# Mutating an antibody Fv against a Rhodococcus DUF3263 protein

The target is a DUF3263 domain-containing protein from an unclassified Rhodococcus: MNDQEQRMIEYASQWMSYGGGDDEILAEFGLTPEQFYRRLLHLVSTPRVGGPNAKARGQLGRFSSKKVAAYATLRTAPIRR

The starting Fv, numbered sequentially along each chain: VH: QVQLVQSGAEVKKPGSSVKVSCKASGGSVSNSTVSWVRQAPGQGLEWMGWIFPLLGSTNYAQKFQGRVIITADESSNTAYMELNSLKSEDTAVYYCAKSGPVRSRGRPVYVGLLMNIWGQGTMVTVSS VL: DIVLTQTPLSLPVSLGDQASISCRSSQSLVDSNGNNYLHWYLQKPGQSPKLLIYKASNRVSGVPDRFSGSGSGTDFTLKISRVEAEDLGVYFCSQTLNRSNITFGAGTKLELK

Predicted complex (target, then binder):
Amino acid sequence: MNDQEQRMIEYASQWMSYGGGDDEILAEFGLTPEQFYRRLLHLVSTPRVGGPNAKARGQLGRFSSKKVAAYATLRTAPIRR
Amino acid sequence: QVQLVQSGAEVKKPGSSVKVSCKASGGSVSNSTVSWVRQAPGQGLEWMGWIFPLLGSTNYAQKFQGRVIITADESSNTAYMELNSLKSEDTAVYYCAKSGPVRSRGRPVYVGLLMNIWGQGTMVTVSS
Amino acid sequence: DIVLTQTPLSLPVSLGDQASISCRSSQSLVDSNGNNYLHWYLQKPGQSPKLLIYKASNRVSGVPDRFSGSGSGTDFTLKISRVEAEDLGVYFCSQTLNRSNITFGAGTKLELK
Repeated sequence: MNDQEQRMIEYASQWMSYGGGDDEILAEFGLTPEQFYRRLLHLVSTPRVGGPNAKARGQLGRFSSKKVAAYATLRTAPIRR
Repeated sequence: QVQLVQSGAEVKKPGSSVKVSCKASGGSVSNSTVSWVRQAPGQGLEWMGWIFPLLGSTNYAQKFQGRVIITADESSNTAYMELNSLKSEDTAVYYCAKSGPVRSRGRPVYVGLLMNIWGQGTMVTVSS
Repeated sequence: DIVLTQTPLSLPVSLGDQASISCRSSQSLVDSNGNNYLHWYLQKPGQSPKLLIYKASNRVSGVPDRFSGSGSGTDFTLKISRVEAEDLGVYFCSQTLNRSNITFGAGTKLELK
């Protein structure tokens, strides 16, 4: 994993018990919250060298999946955007 | 709010080891880095390393590589720092420190690796 | 290793004075998003350090507005507009840009003349 990916995992792990720290994601990573959680979900979907263990991947996977779904629901406004 | 309580003062002989504990309450030891920082009498702050227990990762300052072991026990909600091969210059107060939400402008702000929660410190005296 | 050089190491003041403390970094502390990972702590006598300012200029809630942080890149300043007795102690800058090797400045002791 590269340094940015490691920072994303640390950030989510640290703040998920507080609801995620979503308001700071753009400033910290240059990503929207939906982009952040889609990338995080991908990162934790498989084992990686230097990455989180199976327990941590399960927790982060469930959390990021819920976030992706929530933001996708907000984005599905009428076709006029 | 998360609080950190450290084990009591210790007097050690050169060549021995010390293991300082840092128990968290009001929050988990596991969900962020726990840093260890020492301060010799009348001196500045010196970072020794951190552990992120949830991720199973550690980082040590190069000065302490090979002498320091930082661990955590999730079941007791406690982090530990062990310093081996003690010398008189290891006489210091040893702090554990942790990140939590920082309040700014009336709301919580989430910035990692800030040390905004500190233990009370543990004096370790190394003398012959 | 990122070295932080604080000046002065001792700053004698009278109550009500303005105080200015410098922290200079051997490397830039700004990331690609414009964040400066430089933080200020105060350690009062007999106490643990306390975070005052994060990311160069952001006051923690409860820190009086007479404290201000400024700077970017390699040069940072902490200013106290009117020093009060509770402000006395040792001020440390710290960087977290290098997440695997956190460093501190040597400290600046703010003390009465």

All structures here are predicted, and every binding outcome is computed from them rather than measured.

## VH Ser32 to Lys, VH Tyr110 to Ile, VL Asn33 to Gln

This variant is predicted to bind worse than the starting Fv, which serves as the reference until a variant beats it. In CDR-H1, VH Lys32 adds a hydrogen bond to the target's Gln14 backbone. In CDR-H3, VH Ile110 still lies against target Trp15 and Tyr18 but loses the backbone hydrogen bond to Tyr11. In CDR-L1, VL Gln33 bonds to the backbone of target Gly30 instead of Glu28. No single mutation can be blamed.

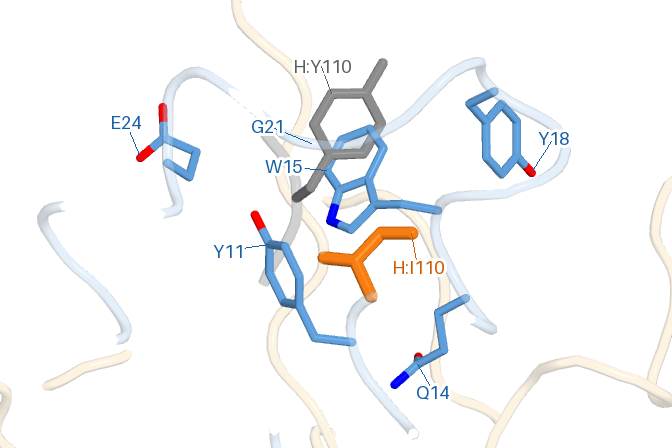
VH Tyr110 to Ile, with the old side chain gray, the new one orange, and target residues including Tyr11, Trp15 and Tyr18 blue. Here and below, any dashes link polar atoms that lie close in one sampled model; the description keeps to bonds found in a majority of the models.

## VL Asn33 to Gly

Predicted binding is sharply reduced. Glycine has no side chain to hydrogen-bond with the target's Glu28 backbone, and the variant yields no reliable pose. The lost bond or a more flexible CDR-L1 could be responsible.

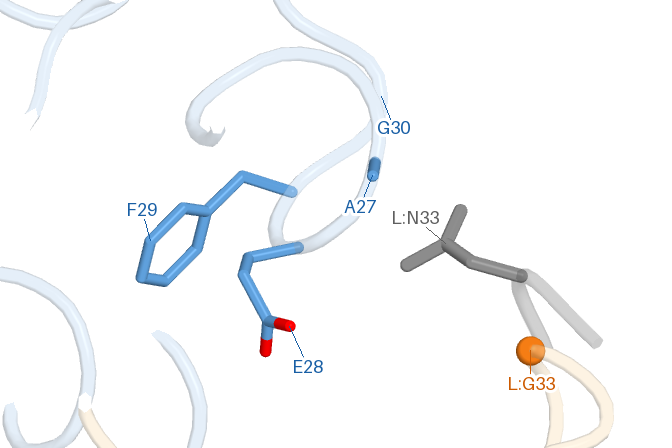
VL Asn33 to Gly near target Ala27, Glu28 and Phe29.

## VH Tyr110 to Trp, VL Asn33 to Asp

The pair comes out far behind in the prediction. The complex is too uncertain to show new contacts. Tryptophan may crowd the space beside target Trp15, while aspartate cannot donate asparagine's hydrogen bond and brings negative charge toward target Glu28.

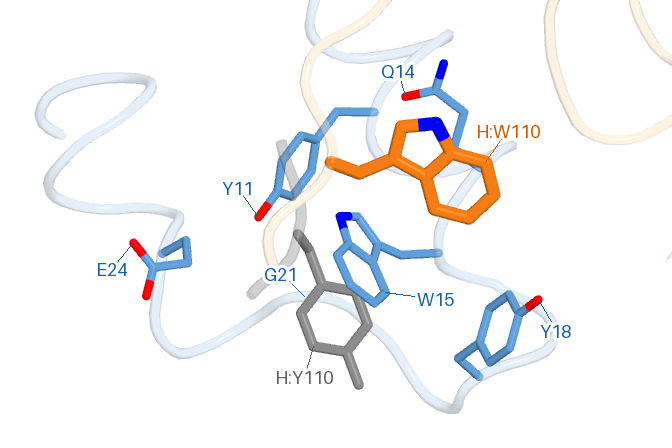
VH Tyr110 to Trp beside target Tyr11, Trp15 and Tyr18.

## VH Leu55 to Phe, VH Pro101 to Val, VL Tyr37 to Asn

This variant is predicted to bind more weakly. In CDR-H2, VH Phe55 keeps target Ile9 but trades Glu10 for Gln6, Gly51 and Pro52. In CDR-H3, VH Val101 retains target Trp15 and loses Tyr18. In CDR-L1, the shorter VL Asn37 gives up tyrosine's hydrogen bonds to target Arg7 and Glu28. The three effects cannot be separated.

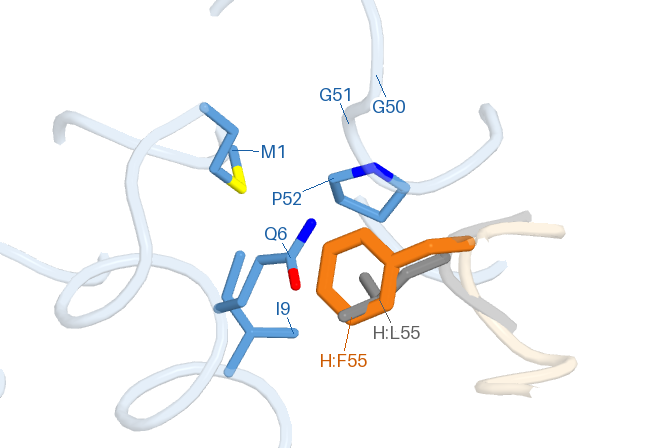
VH Leu55 to Phe near target Gln6, Ile9 and Pro52, with the old binder laid onto the new pose.

## VH Leu55 to Arg

Arginine here is predicted to bind much worse. The leucine rests on target Ile9 and Glu10. Although arginine could in principle pair with the glutamate, no dependable pose emerges, suggesting that a charged group suits this partly nonpolar spot poorly.

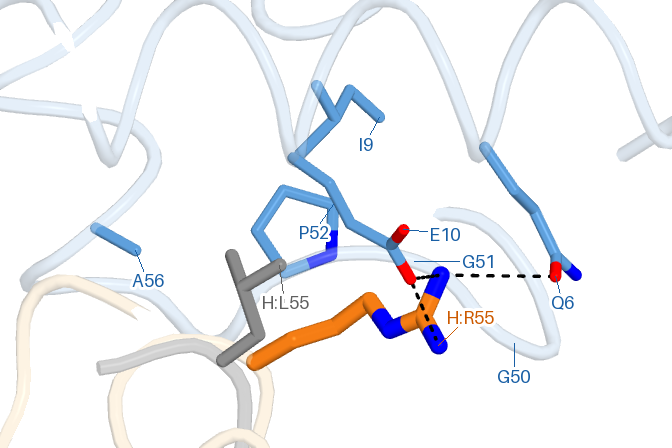
VH Leu55 to Arg near target Ile9, Glu10 and Pro52.

## VH Gly100 to Met, VL Arg99 to Gln

Predicted binding is reduced. VH Met100 in CDR-H3 presses against target Gln14, which the glycine only grazes. VL Gln99 in CDR-L3 still contacts target Arg7 and removes the like-charge pairing there, but forfeits the salt bridge to target Glu10. Either that loss or the added bulk could account for the result.

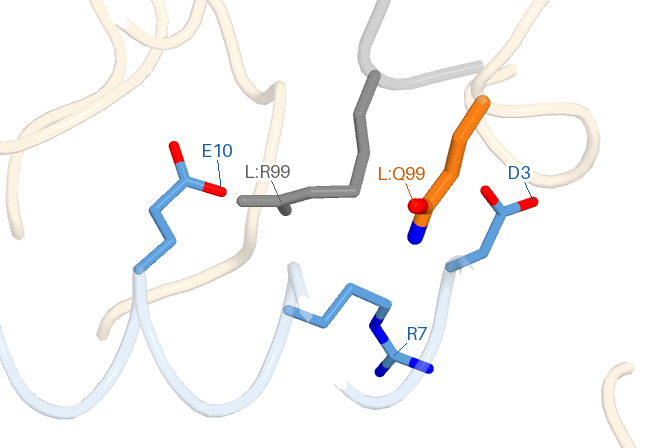
VL Arg99 to Gln beside target Asp3, Arg7 and Glu10.

## VH Ser32 to Gly

Predicted binding is essentially unchanged, and the reference keeps serine. Contact with target Gln14 fades to a light touch, so the serine side chain seems to contribute little.

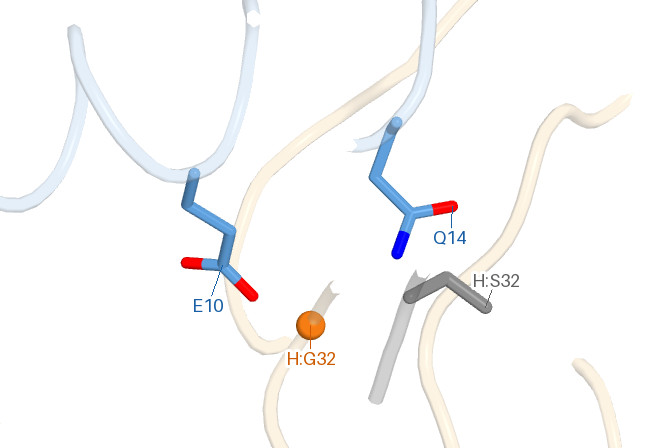
VH Ser32 to Gly near target Glu10 and Gln14.

## VH Phe52 to Trp, VH Pro101 to Tyr, VH Tyr110 to Val

Together these come out behind in the prediction. VH Trp52 in CDR-H2 covers target Ile9 and Glu10 rather than Glu10 and Ser13. VH Tyr101 adds a hydrogen bond to the target's Gln14 backbone, while VH Val110 loses its backbone bond to target Tyr11. VH Leu55 also leaves target Ile9, and VL Asn33 releases target Glu28, so the disturbance spreads beyond the mutated sites.

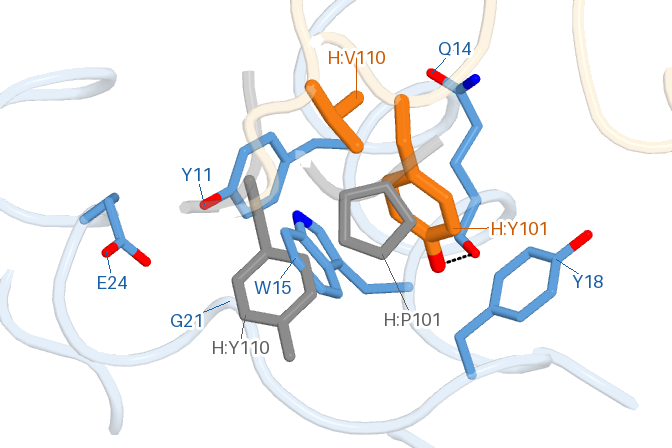
VH Tyr110 to Val and VH Pro101 to Tyr around target Gln14, Trp15 and Tyr18.

## VH Phe52 to His, VL Tyr37 to Asp

This variant is predicted to bind worse. VH His52 exchanges phenylalanine's packing on target Glu10 and Ser13 for a hydrogen bond to Ser13. VL Asp37 holds no lasting contact, and nearby VL Asn35 loses its bond to the target's Ala27 backbone. Thinner packing, or an acid close to target Glu28, may be the cost.

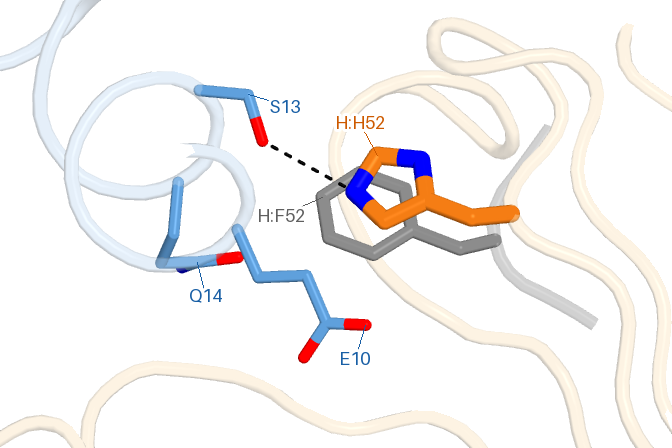
VH Phe52 to His beside target Glu10, Ser13 and Gln14.

## VH Leu54 to Arg

The prediction puts this variant about level with the reference, which stays as it is. In CDR-H2, leucine's contacts with target Ser13 and Ala56 give way to a hydrogen bond to the Ser13 backbone and packing against Met16. The position appears to tolerate quite different chemistry.

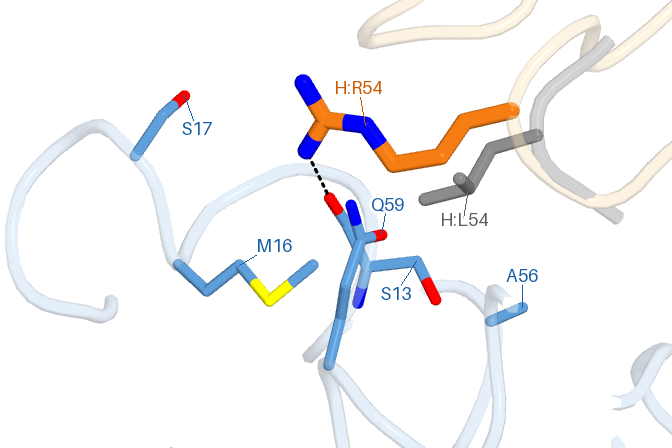
VH Leu54 to Arg near target Ser13, Met16 and Ala56.

## VH Asn31 to Tyr, VH Pro101 to Ile, VH Pro108 to Lys

This variant is predicted to bind better and becomes the reference. In CDR-H1, where asparagine only skims the surface, VH Tyr31 rests on target Ser13 and hydrogen-bonds through its backbone to Gln14. VH Ile101 preserves the contacts with target Trp15 and Tyr18. VH Lys108 in CDR-H3 reaches target Trp15, whereas the proline has no consistent partner. Fuller coverage of this helix plausibly helps, though the credit belongs to the set.

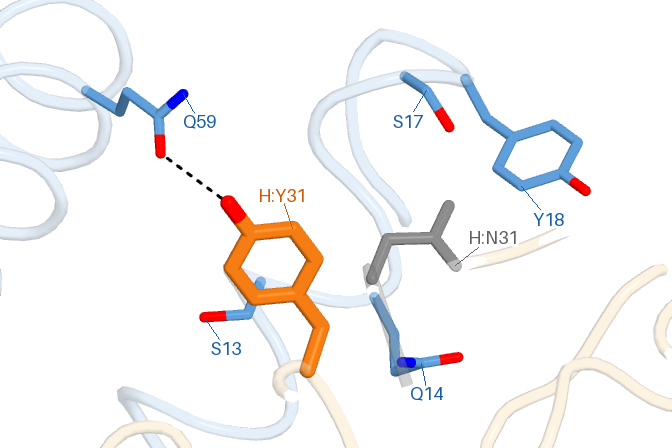
VH Asn31 to Tyr beside target Ser13, Gln14 and Tyr18.

## VH Tyr31 to Asn, VH Ile101 to Leu, VH Lys108 to Pro

Against the new reference, predicted binding is reduced. The Fv docks differently: VH Leu101 meets target Leu74 instead of Trp15 and Tyr18, while VH Asn31 and VH Pro108 merely brush the target around Ala70 and Tyr71. This sequence differs from the start only by leucine at VH 101, hinting that side-chain shape there influences the pose.

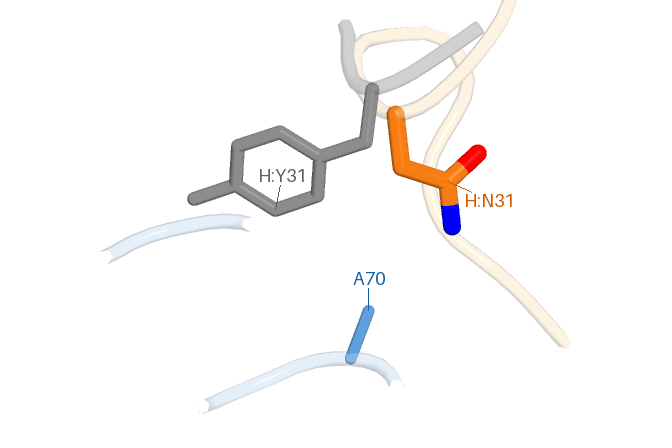
VH Tyr31 to Asn near target Ala70, with the old binder laid onto the new pose.

## VH Leu54 to Thr

Threonine comes out ahead in the prediction and is carried into the reference. Leucine's packing on target Ala56 is replaced by glancing contacts with Ser13, Pro52, Asn53 and Ala56. These do not explain the gain.

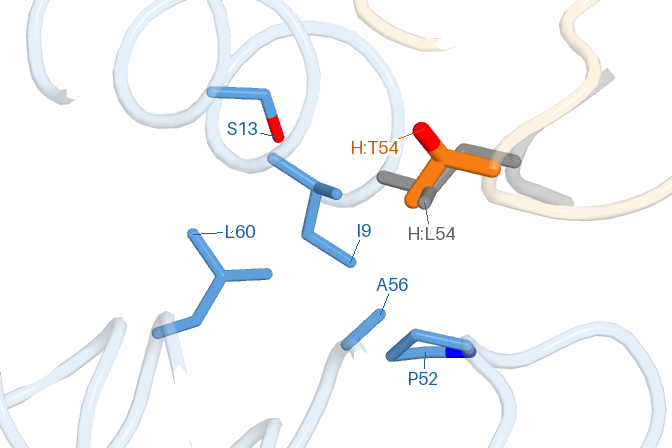
VH Leu54 to Thr among target Ser13, Pro52 and Ala56.

## VL Arg99 to Lys

The variant is predicted to bind far more weakly. The arginine lies against target Asp3 and Arg7 and forms a salt bridge with Glu10. Lysine keeps the charge yet gives no trustworthy pose, so arginine's reach and flat guanidinium group probably matter.

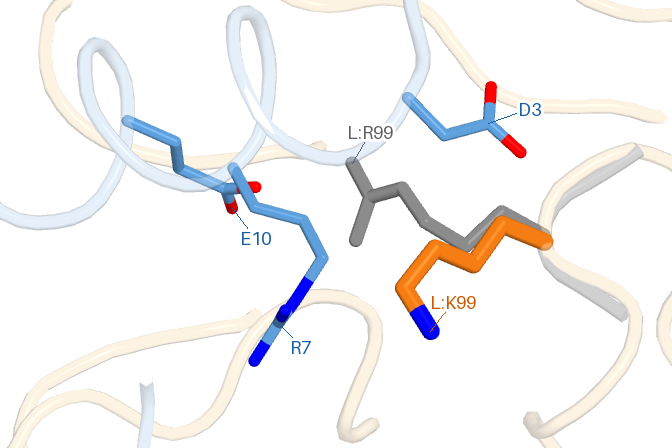
VL Arg99 to Lys near target Asp3, Arg7 and Glu10, with the variant laid onto the earlier design's pose.

## VH Leu55 to Val, VL Asn35 to Thr, VL Tyr37 to Glu

Predicted binding is greatly reduced. The shorter VH Val55 touches target Gly50 and Gly51 but loses Gln6, Ile9 and Pro52. In CDR-L1, VL Thr35 drops the hydrogen bond to the target's Ala27 backbone, and VL Glu37 drops the one to target Arg7. Both chains lose contacts, and their shares of the decline are unknown.

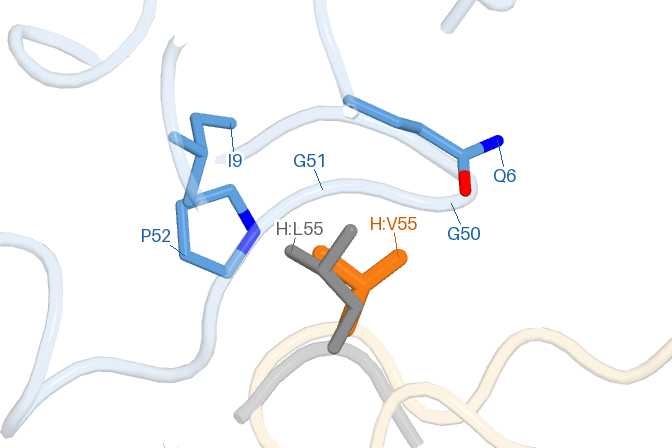
VH Leu55 to Val near target Ile9, Gly51 and Pro52.

## VH Ser32 to Tyr

Tyrosine falls far behind in the prediction. Despite its size it only grazes target Gln14, and neighboring VH Thr33 loses its backbone hydrogen bond to target Glu10. Given the neutral glycine result, this position likely has room only for something small.

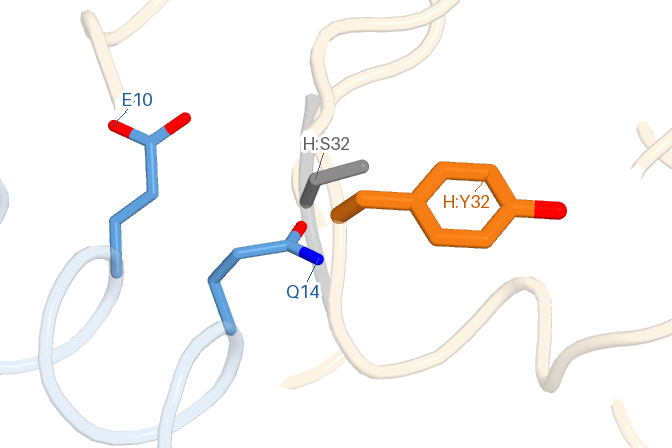
VH Ser32 to Tyr beside target Glu10 and Gln14.

## VH Ser99 to Lys

This mutation is predicted to bind much worse. The serine, at the base of CDR-H3, lightly touches target Glu10 and Gln14. With lysine the pose is unresolved, perhaps because the long side chain cannot fit, even with an acidic partner nearby.

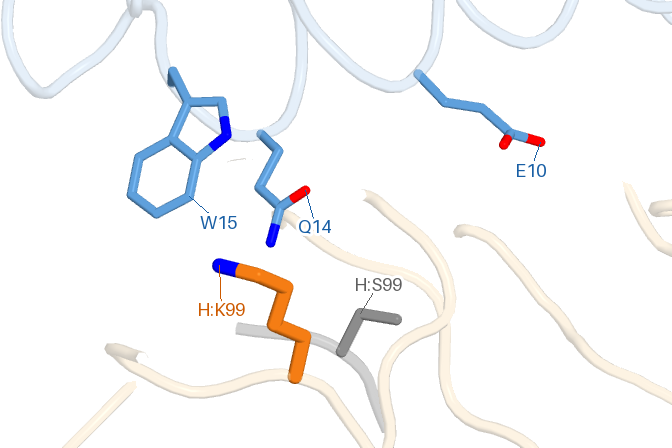
VH Ser99 to Lys near target Glu10, Gln14 and Trp15.

## VH Thr54 to Leu, VL Tyr37 to Lys

Predicted binding is improved, and this variant becomes the reference. VH Leu54 returns to target Ala56. VL Lys37 gives up the hydrogen bond to target Arg7 and sits near its like charge, while VL Arg99 loses touch with target Asp3.

Restoring leucine makes VL Lys37 the only difference from the earlier reference that introduced VH Tyr31. This variant outranks that one too, so the lysine earns credit. Its contacts do not show why, although attraction to the target's acidic patch around Glu28 is possible.

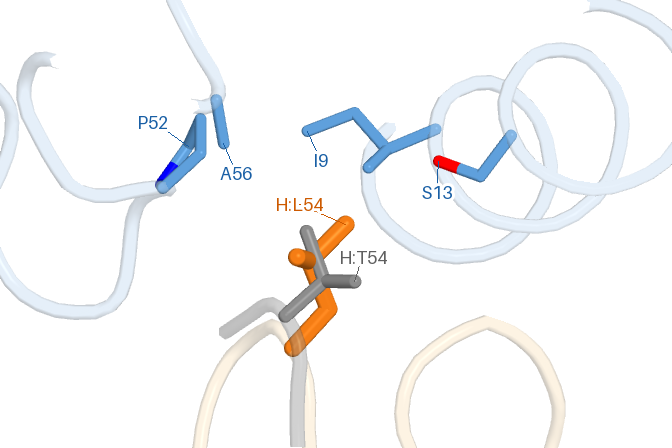
VH Thr54 to Leu among target Ser13, Pro52 and Ala56.

## The resulting Fv

The best design overall: VH: QVQLVQSGAEVKKPGSSVKVSCKASGGSVSYSTVSWVRQAPGQGLEWMGWIFPLLGSTNYAQKFQGRVIITADESSNTAYMELNSLKSEDTAVYYCAKSGIVRSRGRKVYVGLLMNIWGQGTMVTVSS VL: DIVLTQTPLSLPVSLGDQASISCRSSQSLVDSNGNNKLHWYLQKPGQSPKLLIYKASNRVSGVPDRFSGSGSGTDFTLKISRVEAEDLGVYFCSQTLNRSNITFGAGTKLELK

It carries VH Asn31 to Tyr, VH Pro101 to Ile, VH Pro108 to Lys and VL Tyr37 to Lys. It is predicted to bind far more tightly than the starting Fv, with a confidently modelled interface.

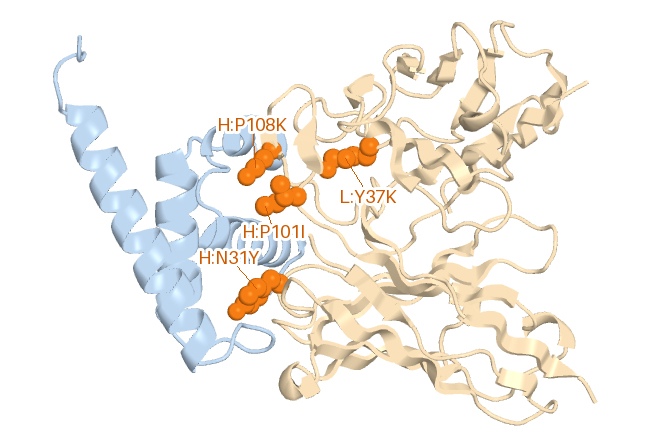
The final complex, with the target pale blue, the binder pale orange and side chains that differ from the start as orange spheres.

## What this target wants from a binder

The predictions favor broad packing along the target helix from Gln6 to Tyr18. VH Phe52 and VH Leu55 supply nonpolar cover around target Ile9, and VH Tyr110 lies across target Glu10, Tyr11, Gln14 and Trp15. VH Tyr31, Ile101 and Lys108, favored as a set, cover target Ser13, Trp15 and Tyr18.

Around target Glu24 to Glu28, the favored partners are basic residues and hydrogen-bond donors. VH Arg107 and VL Lys55 form salt bridges, VL Asn33 and Asn35 bond to the target backbone, and lysine is preferred to tyrosine at VL 37. VL 99 favors arginine against target Arg7, even though its salt bridge is absent from the final model. VH 54 is permissive, accepting leucine, threonine or arginine.

The predictions argue against large side chains at VH 32 and VH 99, arginine at VH 55, glycine at VL 33 and lysine at VL 99. Acidic replacements in CDR-L1 also look unfavorable, though they appear only alongside other mutations.